The binder covered a patch of strands and adjoining loops on a ricin B lectin domain-containing protein from Streptomyces, a surface that mixes aromatic and charged side chains. All structures and effects on binding described here came from computation, not experiment.

Target sequence: MKITSKVAALAAAGAALVLTTPGPSLAASSNFLVNEGGNQCLTIENASPDNGARAVQGPCVTSKSEWRFVKADEYNYRIVNVDNGKCLEIADSRKDNGAPAQQWTCVDGADTQLWDLWFSDGSGFVTNKNSDKNLEIENSSAKVGAKAQQWAYAGVTGQRWRPVMASE

Starting 67-residue minibinder: MDQLELMLRRIIRGRTKEEAVEKLKEMLKESGMEPKEEEYIEMLEELYDELKELGLIDGREPYSIRV

All mutations were in the binder. Each mutant was built from and compared with the template, the best design up to that point.

## Mutant 1

S to A at position 31 lowered predicted affinity. In the template, this helix 2 serine hydrogen-bonded to the backbone of target Y153. Alanine lacks the hydroxyl, a plausible cost in this setting, although the mutant could not be placed reliably on the target.

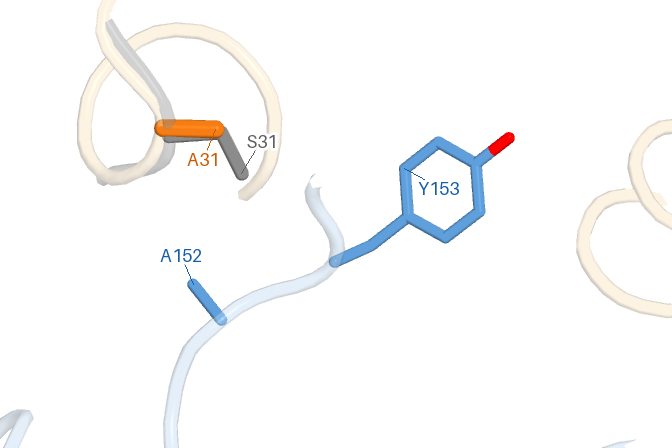
S to A at position 31, overlaid on the template pose near target A152 and Y153, with the old side chain gray, the new one orange and target residues blue. Here and below, any dashes link polar atoms that lie close in one sampled model; only those that persist from model to model count as bonds in the text.

## Mutant 2

With E to Y at position 30, predicted affinity fell. The helix 2 glutamate had formed a salt bridge with target K133, which a neutral ring cannot reproduce. The mutant's binding mode was uncertain.

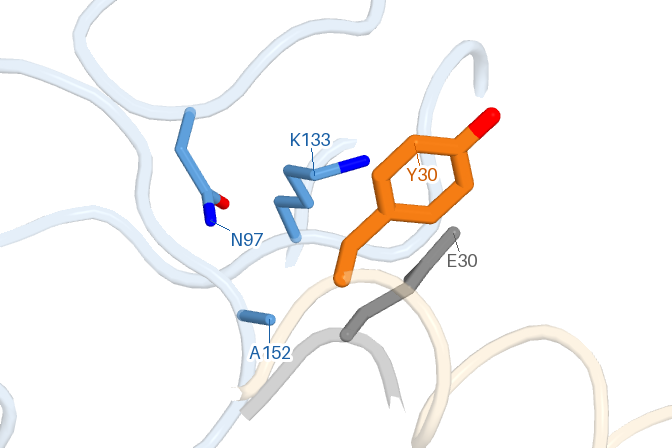
E to Y at position 30, with target N97, K133 and A152.

## Mutant 3

L to R at position 6, M to A at position 27 and I to V at position 65 together lowered predicted affinity sharply. Binder L6, in helix 1, had packed against target W118, F119 and F125, M27 against target Y153, and I65 against target F69, Y77, L117 and F119. Adding charge to an aromatic patch while shortening other nonpolar side chains may have disrupted packing, but no dependable pose emerged.

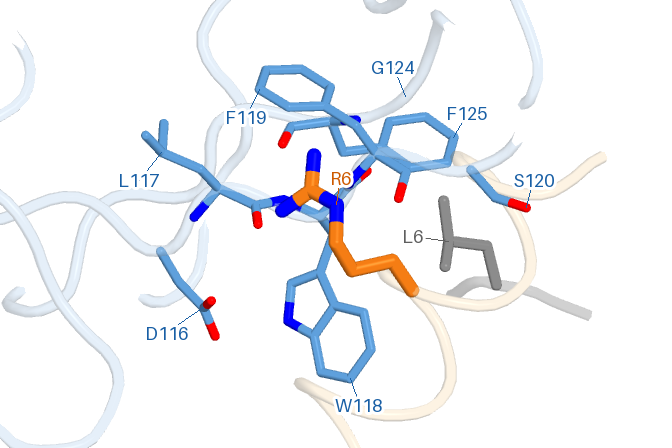
L to R at position 6, overlaid on the template pose near target W118, F119 and F125.

## Mutant 4

V to I at position 67 left predicted affinity essentially unchanged. The terminal valine had rested on target F69, whereas the isoleucine found no steady partner in a shifted pose. That contact therefore seemed dispensable, and the starting design remained the template.

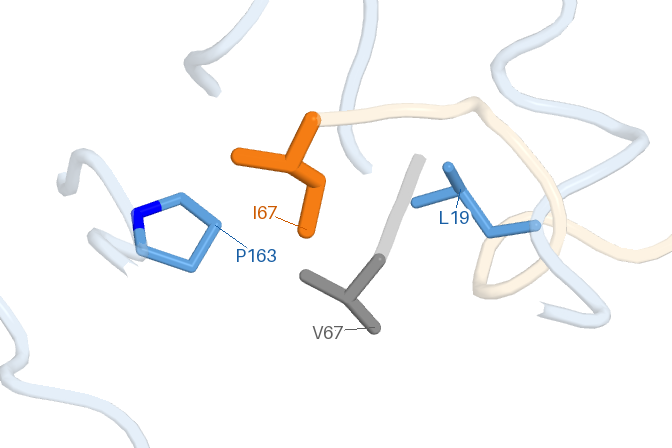
V to I at position 67 near target L19 and P163, with the old binder overlaid on the new pose.

## Mutant 5

Predicted affinity fell steeply with Q to E at position 3, K to L at position 23 and S to T at position 64. Binder Q3 had hydrogen-bonded to target S123 and lain against F125 and R160, while binder K23 had paired with target D132. Binder S64 had no stable contact. Losing the lysine's charge was one possible cause, but the mutations were not separated and the pose was unresolved.

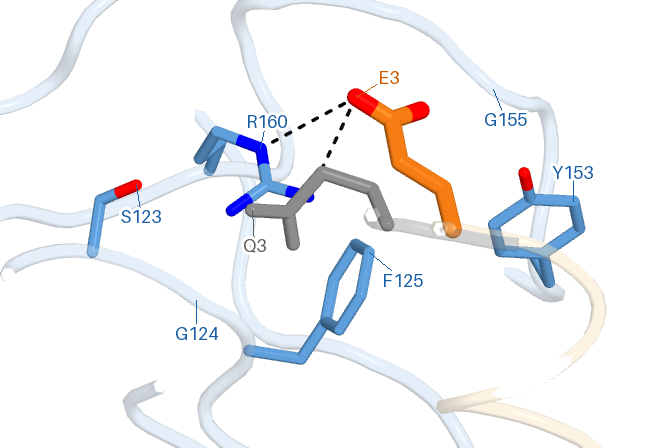
Q to E at position 3, with target S123, F125 and R160.

## Mutant 6

E to K at position 30 produced a large fall in predicted affinity. No reliable complex was obtained, but the mutation replaced the acidic partner of target K133 with a like charge. Repulsion could explain why lysine fared worse than neutral tyrosine.

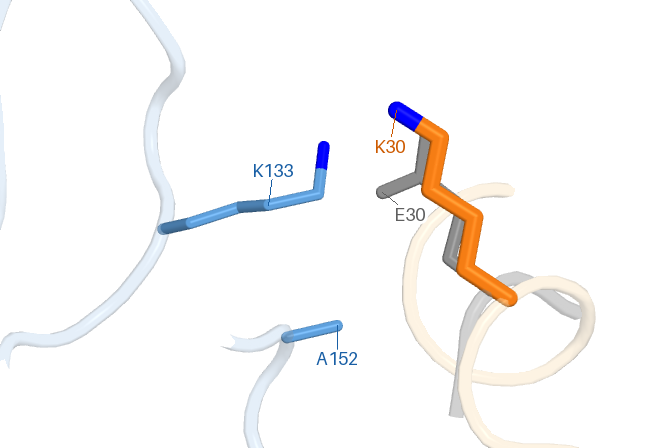
E to K at position 30, overlaid on the template pose near target K133 and A152.

## Mutant 7

M to N at position 27, I to D at position 65 and V to I at position 67 raised predicted affinity greatly. Binder N27 kept the methionine's packing on target Y153 and added a hydrogen bond to its backbone. The pose shifted, and binder S31 gained a hydrogen bond to the backbone of target A152 and contact with A154, while binder K23 packed against target D132. Binder D65 and I67 lost their predecessors' nonpolar contacts and had no steady partners.

Better anchoring of helix 2 may have outweighed that loss, though only the position 67 mutation had been tried alone, to no clear effect. This mutant became the template.

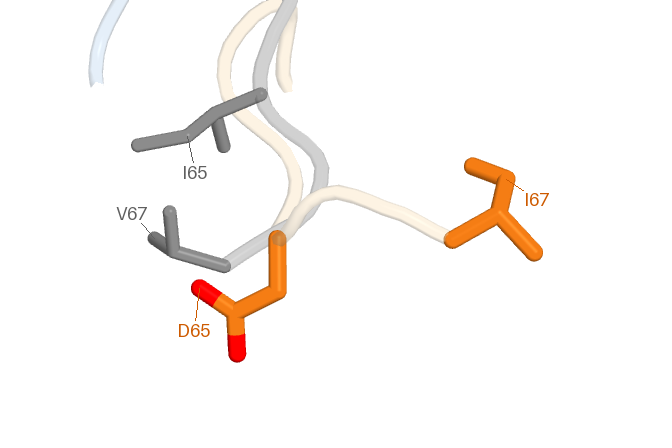
I to D at position 65 and V to I at position 67, with the old binder overlaid on the new pose and no target residue close enough to draw.

## Mutant 8

Combining L to W at position 4, R to H at position 10 and R to A at position 60 lowered predicted affinity markedly. Binder R10 had formed salt bridges with target D116 and D132. The shorter, mostly neutral histidine still packed on target W118 and T127 but offered only a hydrogen bond to D116, a likely contributor to the fall. Contacts at positions 4 and 60 changed little, while the pose moved and binder M33 left target Y153 and A154.

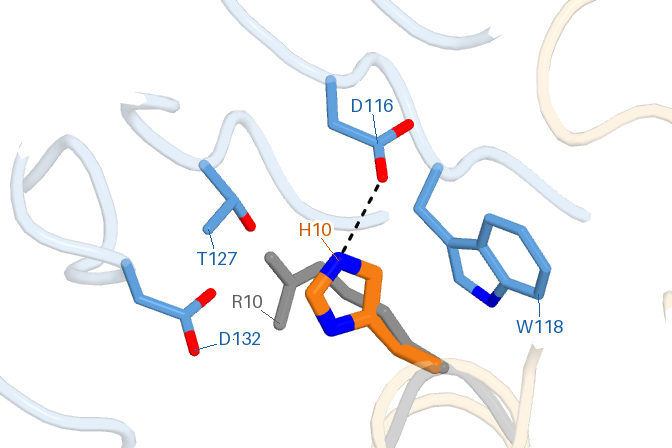
R to H at position 10 among target D116, W118, T127 and D132, with the old binder overlaid on the new pose.

## Mutant 9

After M to I at position 33, predicted affinity fell substantially. Both loop residues packed against target Y153 and A154, and only the contact of binder S31 with A154 disappeared. Branching near the backbone may have suited this loop poorly, but the contacts did not account for so large an effect.

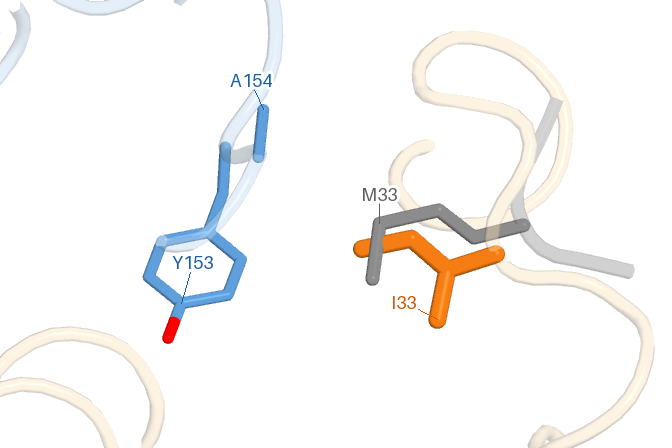
M to I at position 33, with target Y153 and A154.

## Mutant 10

A large fall in predicted affinity followed L to M at position 6, D to Y at position 58 and E to T at position 61. Binder M6 retained the leucine's contacts and added target G124, T61 reached target Y77, and Y58 gave up a marginal contact with target Y75. Elsewhere, binder N27 lost its hold on target Y153, and S31 left target A154. The losses along helix 2 may have outweighed the local gains.

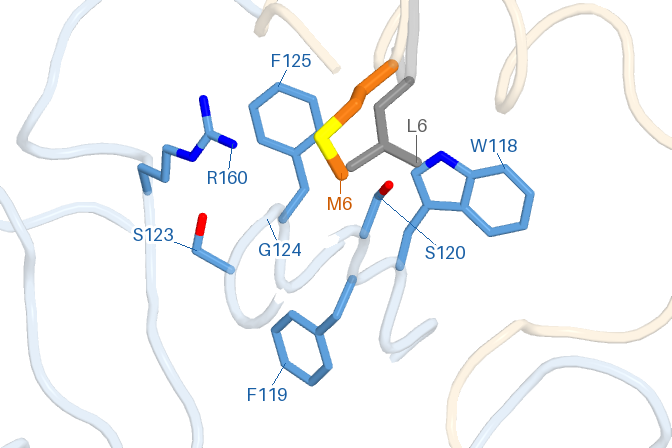
L to M at position 6, with target W118, F119, G124 and F125.

## Mutant 11

Q to S at position 3 raised predicted affinity. In this template the glutamine merely lay against target R160, whereas serine hydrogen-bonded to it and packed on target F125. As the pose shifted, binder M1 gained packing on target S120 and a backbone hydrogen bond to R160. Binder L6 traded target F119 and S120 for G124, and N27 lost its hydrogen bond to target Y153. The smaller side chain probably let the start of helix 1 seat better. This mutation was carried forward.

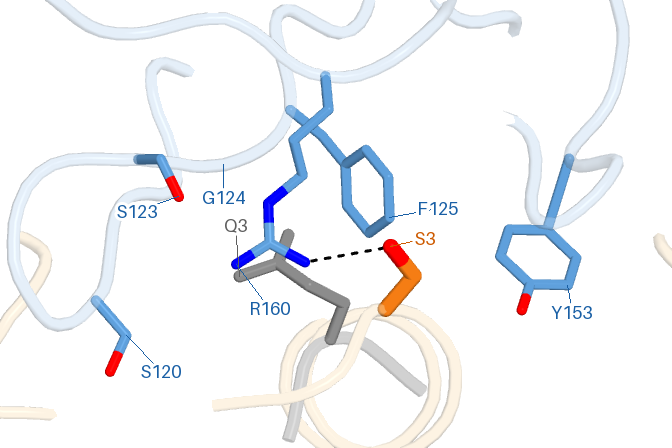
Q to S at position 3, with target F125 and R160.

## Mutant 12

Predicted affinity rose with S to A at position 31, M to K at position 33 and Y to E at position 63. Binder A31 lost the hydrogen bond to target Y153, only grazing that loop, and K33 kept packing on Y153 but not A154. Binder E63 gave up the tyrosine's contacts with target F119 and S120. In the shifted pose, binder N27 gained a hydrogen bond to target D132.

These changes did not clearly explain the rise. Alanine 31 had been unfavorable alone in the starting design, so its effect apparently depended on context or was offset here. All three mutations entered the template.

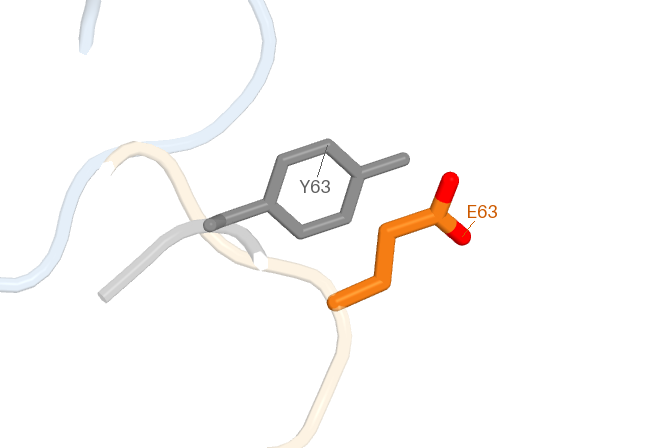
Y to E at position 63, with the old binder overlaid on the new pose and no target residue within drawing range.

## Mutant 13

R to F at position 9, A to V at position 31 and I to L at position 67 caused predicted affinity to fall sharply. Binder R9 and A31 had only brushed the target, but I67 by now nestled among target F69, Y77, L117 and F119. Reshaping that side chain or adding bulk at the periphery could have spoiled the fit, though no trustworthy pose was available to check.

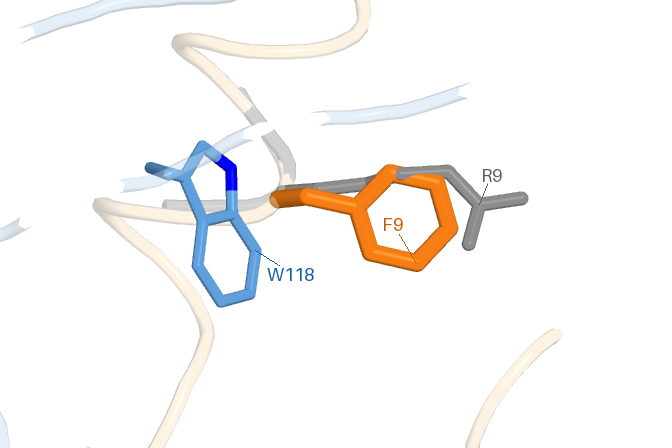
R to F at position 9, overlaid on the template pose near target W118.

## Mutant 14

With M to Q at position 1, R to Q at position 13 and A to G at position 31, predicted affinity fell far below the template's. Binder M1 had packed on target S120, and R13 had lain on target Y75 and W118 while pairing with D116. Glutamine cannot form that salt bridge, and glycine may have loosened helix 2. Both explanations remained tentative without a well-defined complex.

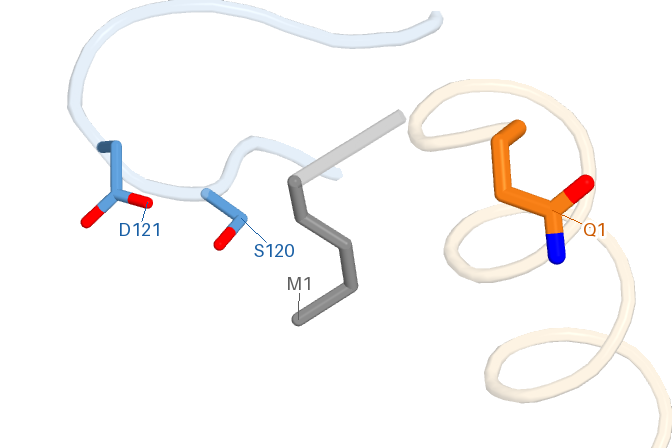
M to Q at position 1, overlaid on the template pose near target S120 and D121.

## Mutant 15

L to Y at position 51 lowered predicted affinity. Neither residue at this helix 3 position touched the target consistently, so contacts offered no explanation. The larger ring may have disturbed the binder's own packing.

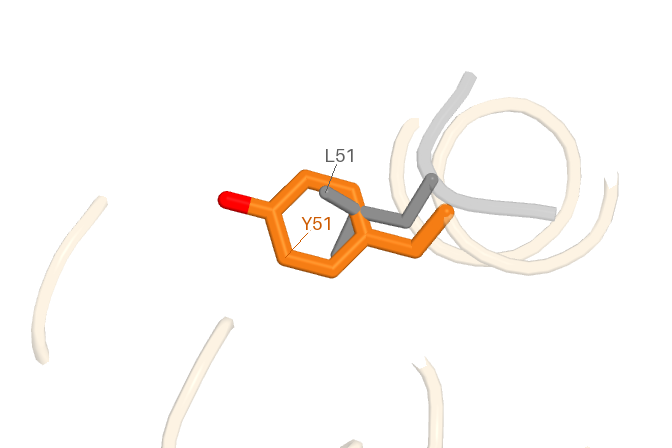
L to Y at position 51, with no target residue near enough to draw.

## Mutant 16

S to Q at position 3, E to F at position 63 and S to K at position 64 lowered predicted affinity considerably. Binder Q3 packed on target F125 and R160 but lacked the serine's hydrogen bond, consistent with mutant 11. Binder F63 gained contact with target W118, while K64 lost it. The pose shifted, removing hydrogen bonds from the binder's L4 backbone to target Y153 and from binder N27 to target D132. No mutation could be singled out.

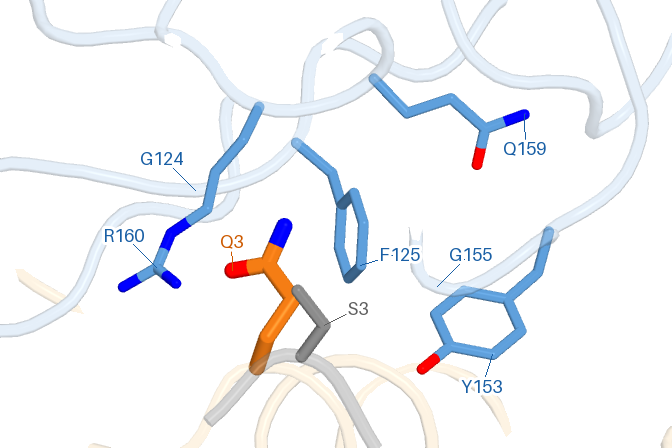
S to Q at position 3, with target F125, Y153 and R160.

## The resulting design

Mutant 12 was the best design overall, with a confidently modelled interface and far higher predicted affinity than the start. It carried S3, N27, A31, K33, E63, D65 and I67.

Final sequence: MDSLELMLRRIIRGRTKEEAVEKLKENLKEAGKEPKEEEYIEMLEELYDELKELGLIDGREPESDRI

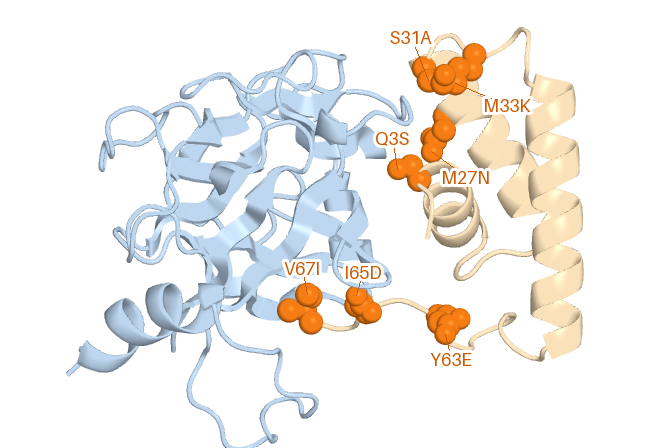
The final complex, with the target pale blue, the binder pale orange and side chains that differ from the start as orange spheres.

## What the predictions favored

The modelled interface centered on helix 1, with nonpolar binder L6 and M7 against the target's aromatic W118, F125 and Y153. Complementary charges flanked them: binder R10 with target D116 and D132, R13 with D116, K23 with D132, and E30 with K133. Single mutations supported an acid at position 30 and a small hydrogen-bonding residue at position 3, beside target R160.

Evidence from combined mutations was less direct. It favored asparagine at position 27, near target D132, and aspartate at position 65, which ultimately hydrogen-bonded to the backbone of target D121 and G122. Isoleucine at position 67 occupied the hydrophobic patch around target F69, and an unbranched side chain at position 33 lay on target Y153.

The predictions disfavored removing or reversing the paired charges, isoleucine at position 33 and tyrosine at position 51. Added aromatic side chains never accompanied a rise in predicted affinity.